User: What is the target?

Model: It is a PilZ domain-containing protein from Electrothrix, possibly just one domain of it. The site is a face of strands bordered by loops, mixing hydrophobic and charged side chains.

User: Here are the sequences.

Target: MVDDSRFRKQDRVKLRGYIADITDGIYEYDAIVEDVSFEGLCLTDMSNKFAVEKKIYTAVIVGGPDADSYKLQVQPRWVRRHGDFIEVGFTVIRSPTKWKRFIRELIPKKGTVGMEGEWEHCSNLSVW

Starting minibinder, 80 residues: SKEEKEKALKELEEILEEMKALKDNPEVKVEREFFDFGMEVLEYVLNNPEKLESFALYLVFLTRVARRFIARVKARIAAQ

In silico complex, binder last:
Amino acid sequence: MVDDSRFRKQDRVKLRGYIADITDGIYEYDAIVEDVSFEGLCLTDMSNKFAVEKKIYTAVIVGGPDADSYKLQVQPRWVRRHGDFIEVGFTVIRSPTKWKRFIRELIPKKGTVGMEGEWEHCSNLSVW
Amino acid sequence: SKEEKEKALKELEEILEEMKALKDNPEVKVEREFFDFGMEVLEYVLNNPEKLESFALYLVFLTRVARRFIARVKARIAAQ
């Protein structure tokens, strides 16, 4: 694991209970949010009919105890196939300030010296 | 409207009942985590119906996924 101070890749936070709608303006697909970061979004359980194209999609993500929603512009970077569904990794091209704040609040504070791997543990959303 | 709210709550209840009927079936595989979470949310809204409006968008997405998962599991059962 590379030192966080020199790490350009954003920390990824696993989410529970967040759902996404993704569209190119013509077709819509539902997906389950697996993890997020400032610049990344991983969606799982997408239909294998989702044609992964090098273009910008609109993603609406909804979740949390207040059912907050976030509208993002995202672009596919990789796809992983799991038989009945696919998992797609996206780069976040554009996001609102409230999304950036949401991600910032999800990242655990760094500073505990006792266990080297603990800064990688991410908070999970509680269900109500 | 009152009529639309009652129709929406009935739809949520029907989905919850279908998920409950399937949740312990061995053909519920990767969908199990969603079933566990989805049923908790549906029960919450059904017990707190004033939340229906503020959760409306979330519930649209949740019910679409739930219907897809229910159909997928039923198809696996029928194929046995």

How should I read your answers?

Model: Structures and binding effects alike are a model's predictions, presumably reasonable but not measured. Each mutant edits the binder and is compared with the working design, the best so far. The binder's second and third helices face the target.

User: What about glutamate in place of Asp36 and tryptophan in place of Glu40, in the second helix?

Model: Predicted binding is improved, and this becomes the working design. Asp36 had no steady partner, whereas the longer glutamate forms a salt bridge with target Arg16. Position 40 trades target Val127 for Trp128. Either edit could be responsible.

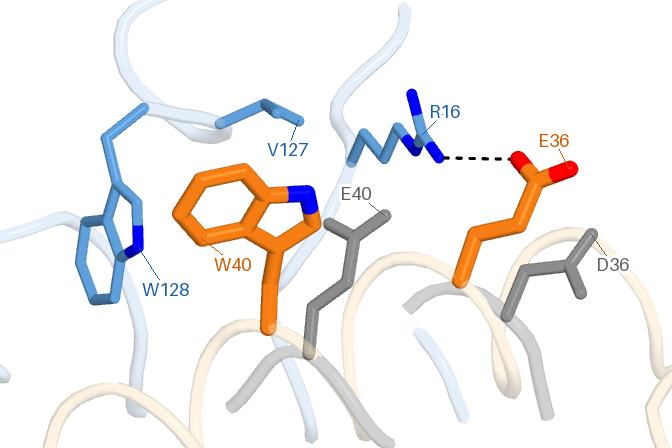
Glutamate in place of Asp36 and tryptophan in place of Glu40 near target Arg16, Val127 and Trp128, with old side chains gray, new ones orange and target residues blue. Throughout, dashed lines are the polar contacts of just the one model drawn; the text follows the consensus of the predictions, so the two can differ.

User: Histidine in place of Phe55 and lysine in place of Phe61, in the third helix?

Model: The pair is predicted to weaken binding greatly. His55 hydrogen-bonds to target Pro65's backbone, and Lys61 pairs with target Asp21 but loses Ala20 and Val60. Those polar gains probably cannot replace the phenylalanines' hydrophobic packing.

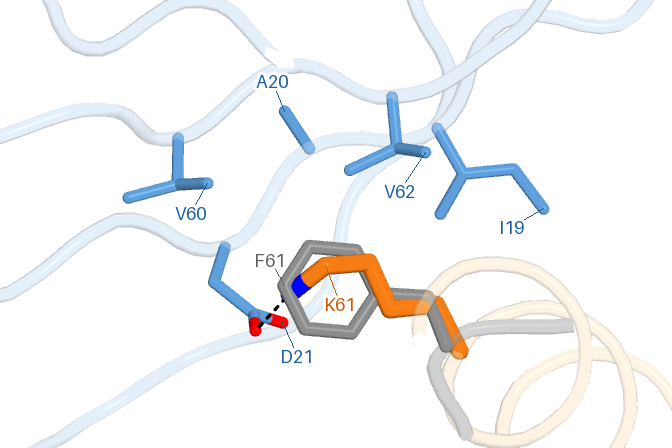
Lysine in place of Phe61, with target Ile19, Asp21, Val60 and Val62.

User: Glutamate in place of both Arg64 and Val65?

Model: Predicted binding is sharply reduced, with no reliable bound arrangement. Arg64 paired with target Asp21 and Asp30, and Val65 rested on target Ile32. Glutamates would plausibly repel the acids and suit the isoleucine poorly.

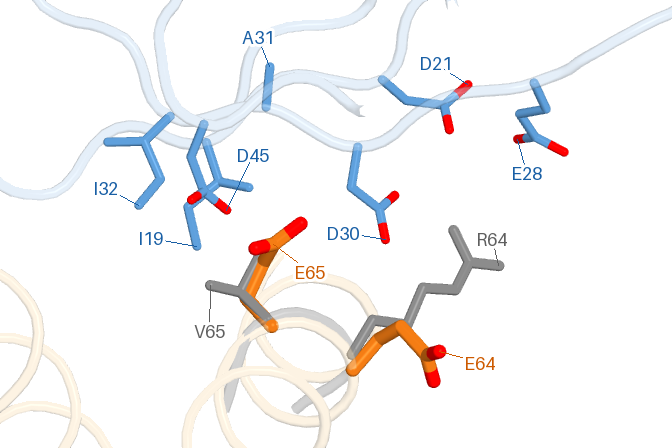
Glutamate in place of Arg64 and Val65, overlaid on the working design's pose near target Asp21, Asp30 and Ile32.

User: Isoleucine in place of Ser54?

Model: It is predicted to be very damaging. Serine grazed target Ala67, while isoleucine finds no steady partner. The binder also loses contacts with target Arg16 and Ile32, so the larger residue may shift its seating.

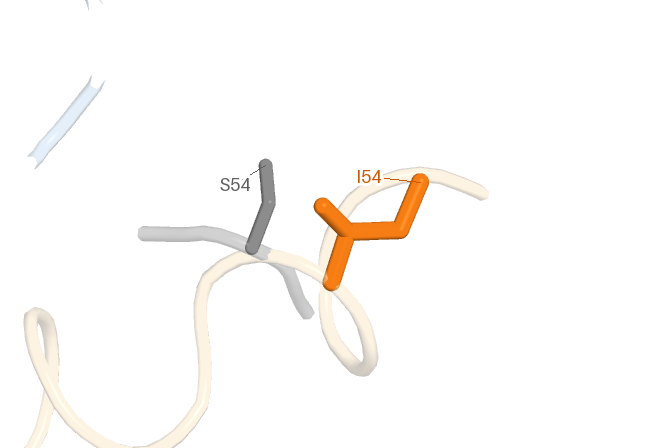
Isoleucine in place of Ser54, with no target residue near enough to draw.

User: Aspartate in place of Glu36 and glutamate in place of Leu57?

Model: Predicted binding falls steeply, and the model cannot place the binder confidently. Glu36 bridged to target Arg16, and Leu57 brushed target Val60 and Val62. Charge beside those valines may be costly, though neither edit is isolated.

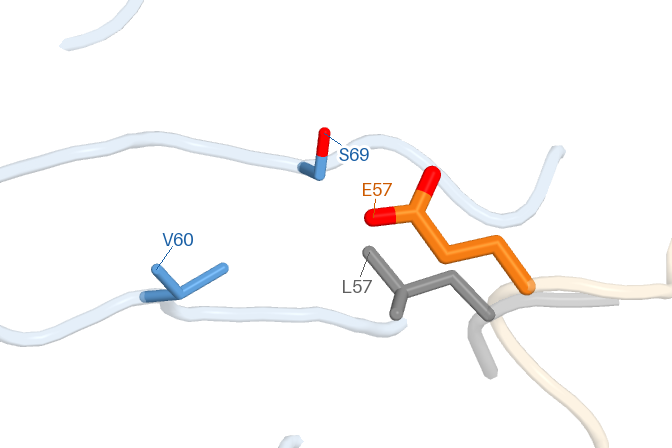
Glutamate in place of Leu57, with target Val60 and Ser69.

User: Phenylalanine in place of Leu57?

Model: This is predicted to weaken binding. The ring packs against target Val60, Val62 and Ser69, which leucine only skimmed, but binder Phe61 loses target Ala20 and Val60. The rings may compete for space.

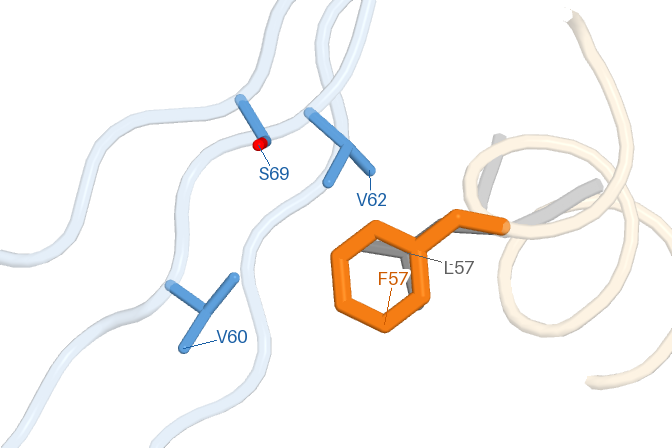
Phenylalanine in place of Leu57, with target Val60, Val62 and Ser69.

User: Tyrosine in place of Phe37 and phenylalanine in place of Tyr58?

Model: Together they are predicted to be highly damaging, leaving the placement uncertain. Phe37 lay against target Gly17 and Ile19, and Tyr58 hydrogen-bonded to that glycine's backbone. Removing its hydroxyl may matter, but so may adding one at 37.

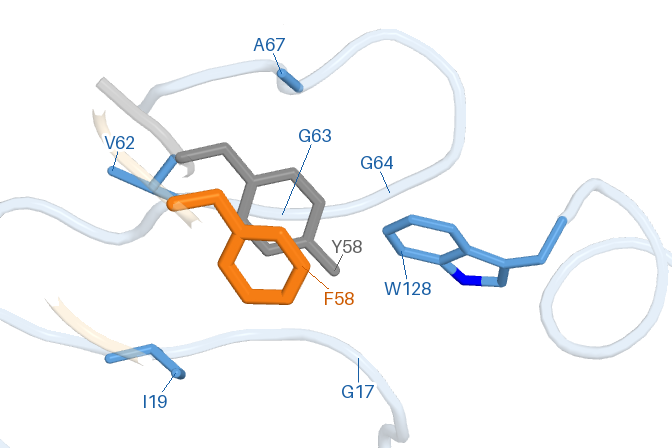
Phenylalanine in place of Tyr58, with target Gly17, Ile19, Val62 and Ala67.

User: Phenylalanine in place of Leu62?

Model: Predicted binding is reduced. Both side chains touch target Ile19, but binder Phe37 now loses that residue and binder Tyr58 loses target Ala67. The extra bulk may displace its neighbors.

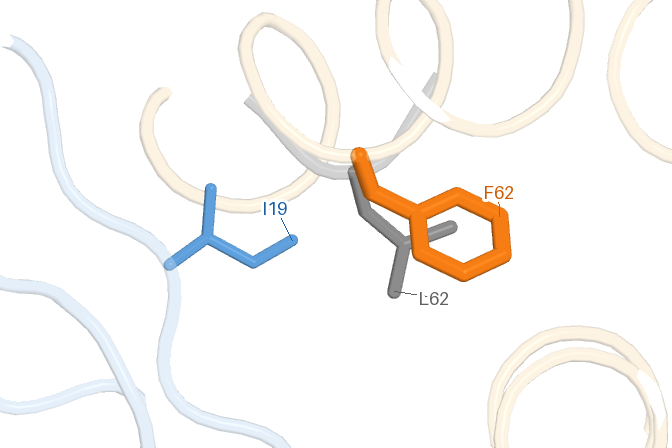
Phenylalanine in place of Leu62, with target Ile19.

User: Proline in place of Leu62 and tyrosine in place of Phe69?

Model: The mutant is predicted to bind far more weakly, with no dependable pose. Leu62 covered target Ile19, and Phe69 met target Ile32 and Asp45. Proline may disrupt the third helix, although the tyrosine could contribute.

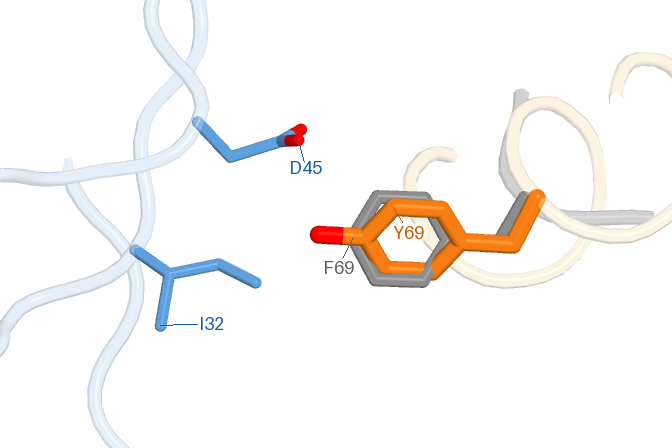
Tyrosine in place of Phe69, overlaid on the working design's pose near target Ile32 and Asp45.

User: Tryptophan in place of Phe37?

Model: This is predicted to strengthen binding, so it joins the working design. The broader ring keeps target Gly17 and Ile19 and adds Arg16, probably covering this edge more fully. Binder Glu33 also gains a salt bridge with target Lys14.

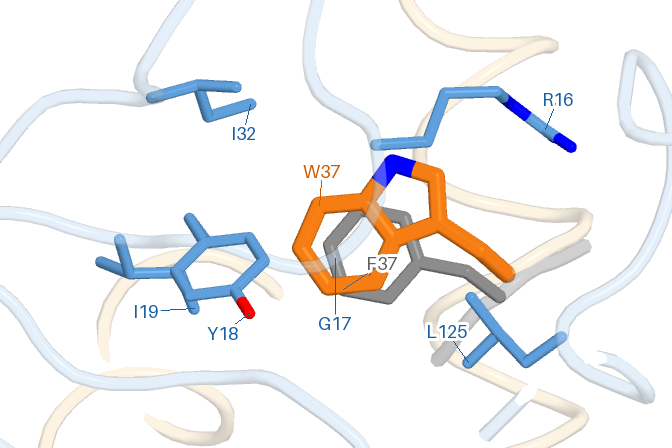
Tryptophan in place of Phe37, with target Arg16, Gly17 and Ile19.

User: Isoleucine in place of Val30, in the second helix?

Model: Predicted binding is essentially unchanged. Either residue packs against target Phe85, so the extra carbon apparently adds little. Valine stays.

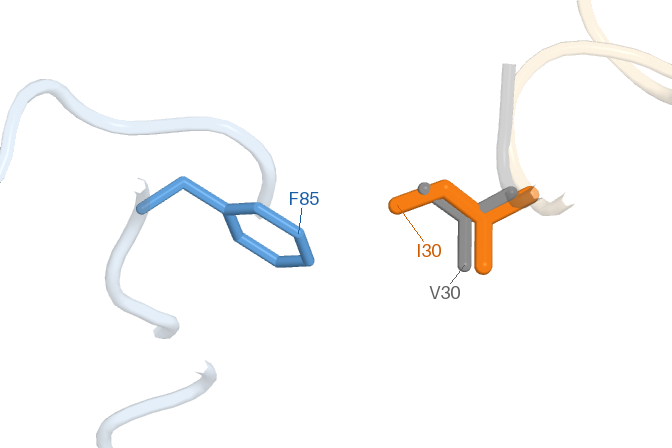
Isoleucine in place of Val30, with target Phe85.

User: Asparagine in place of Phe55?

Model: Predicted binding is greatly reduced. Phenylalanine lay against target Asp66 and Ala67; asparagine keeps only Ala67, and binder Phe61 slips off target Val60. This target loop seems to favor a hydrophobic ring.

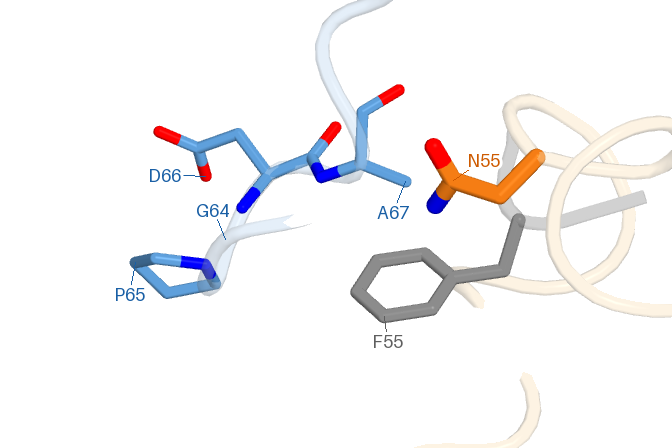
Asparagine in place of Phe55, with target Asp66 and Ala67.

User: Glycine in place of Phe61 and tyrosine in place of Arg68?

Model: These are predicted to weaken binding severely. Glycine merely grazes target Ile19, where the ring spanned the strands. Tyr68 just brushes target Ser47, giving up arginine's salt bridges with Asp30 and Asp45. Both losses could matter.

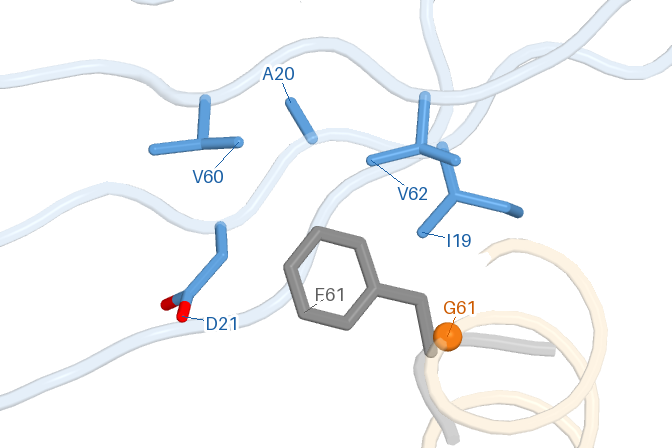
Glycine in place of Phe61, with target Ile19, Asp21, Val60 and Val62.

User: Tyrosine in place of Ser54?

Model: The edit is predicted to be damaging. Serine only skimmed target Ala67, whereas tyrosine packs against target Asp66 and hydrogen-bonds to its backbone. These contacts do not explain the decline, though the isoleucine mutant also suggests that small suits this position.

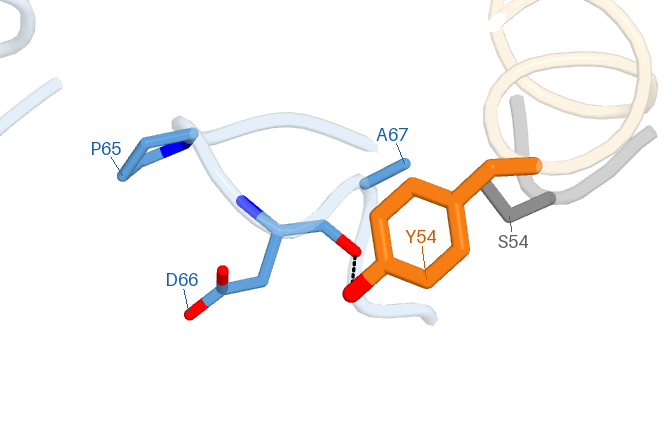
Tyrosine in place of Ser54, with target Pro65, Asp66 and Ala67.

User: Histidine in place of Tyr58 and asparagine in place of Phe61?

Model: Predicted binding drops heavily, and no trustworthy pose emerges. Both original rings pressed on target Val62, and Tyr58 bonded to target Gly17. Smaller polar residues probably leave this hydrophobic patch poorly covered.

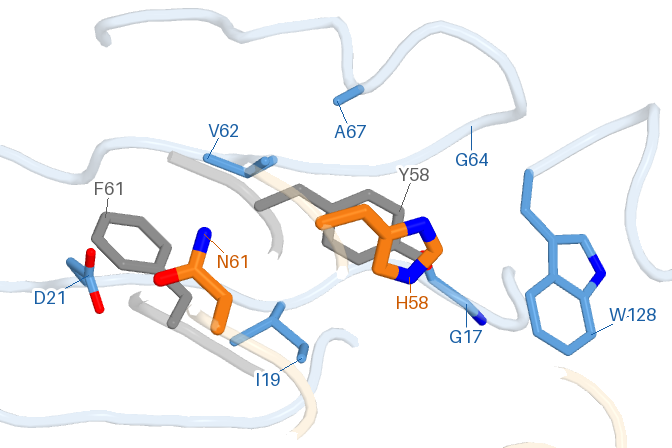
Histidine in place of Tyr58 and asparagine in place of Phe61, with target Gly17, Ile19 and Val62.

User: Arginine in place of both Glu36 and Phe55?

Model: A large reduction in binding is predicted. Position 36 loses its salt bridge with target Arg16, whose charge it now shares. Arg55 bonds to target Pro65's backbone and touches Ala67 and Trp128, but loses Asp66. Charge reversal and loss of the ring may both hurt.

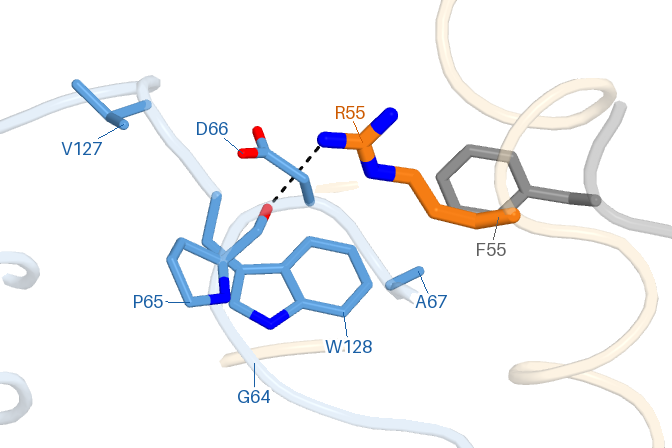
Arginine in place of Phe55, with target Pro65, Asp66, Ala67 and Trp128.

User: Glutamate in place of Trp40 and glutamine in place of Phe69?

Model: The pair is predicted to be advantageous and is carried forward. Trp40 was resting on target Leu125; the restored glutamate takes over pairing with target Arg16 from binder Glu33 and Glu36. Gln69 gives up phenylalanine's contact with target Ile32 but hydrogen-bonds to Asp45. Both plausibly suit their charged neighbors, though their shares are unknown.

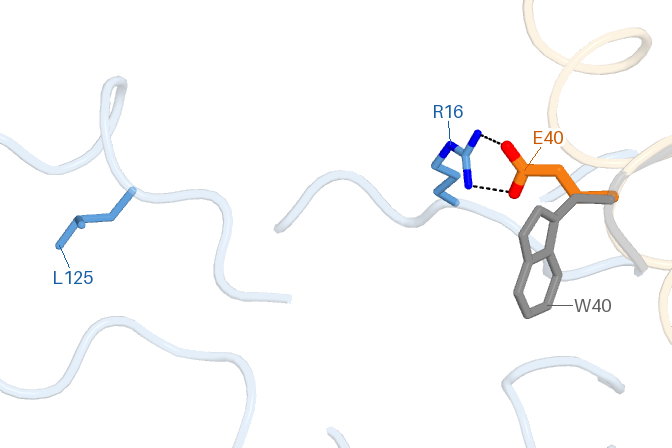
Glutamate in place of Trp40, with target Arg16 and Leu125.

User: Which design is best overall?

Model: That last mutant, whose predicted binding is much improved over the start, with a confidently modelled interface. It carries glutamate in place of Asp36, tryptophan in place of Phe37 and glutamine in place of Phe69.

Final sequence: SKEEKEKALKELEEILEEMKALKDNPEVKVEREFFEWGMEVLEYVLNNPEKLESFALYLVFLTRVARRQIARVKARIAAQ

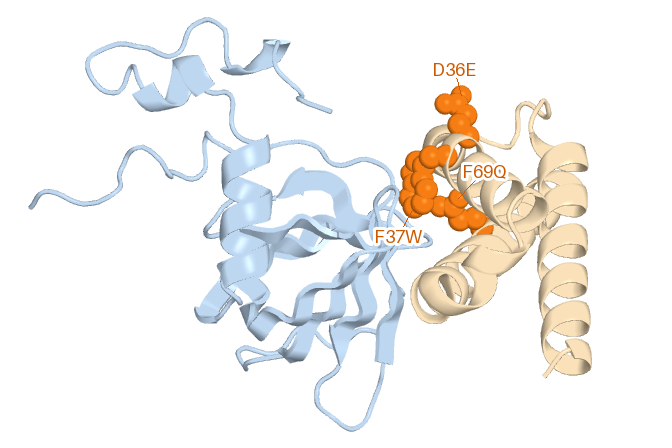
The final complex, with the target pale blue, the binder pale orange and side chains that differ from the start as orange spheres.

User: What does this target want from a binder?

Model: The predictions favor a hydrophobic center with matching polar edges. Binder Tyr58, Phe61, Leu62 and Val65 together cover target Ile19, Ile32, Val60 and Val62, with Tyr58 also bonding to Gly17's backbone. Tryptophan suits binder position 37, over target Arg16 and Gly17, and phenylalanine suits 55, against the Asp66 and Ala67 loop.

Around these, binder Glu33 and Glu40 meet target Lys14 and Arg16, while binder Arg64, Arg68, Gln69 and Arg72 address target Glu28, Asp30 and Asp45.

The predictions disfavor enlarging Ser54, putting phenylalanine at 57 or 62, and making 55 polar. From paired edits, they more tentatively argue against polar or tiny residues at 61, acids at 57, 64 or 65, arginine at 36 and proline in the third helix.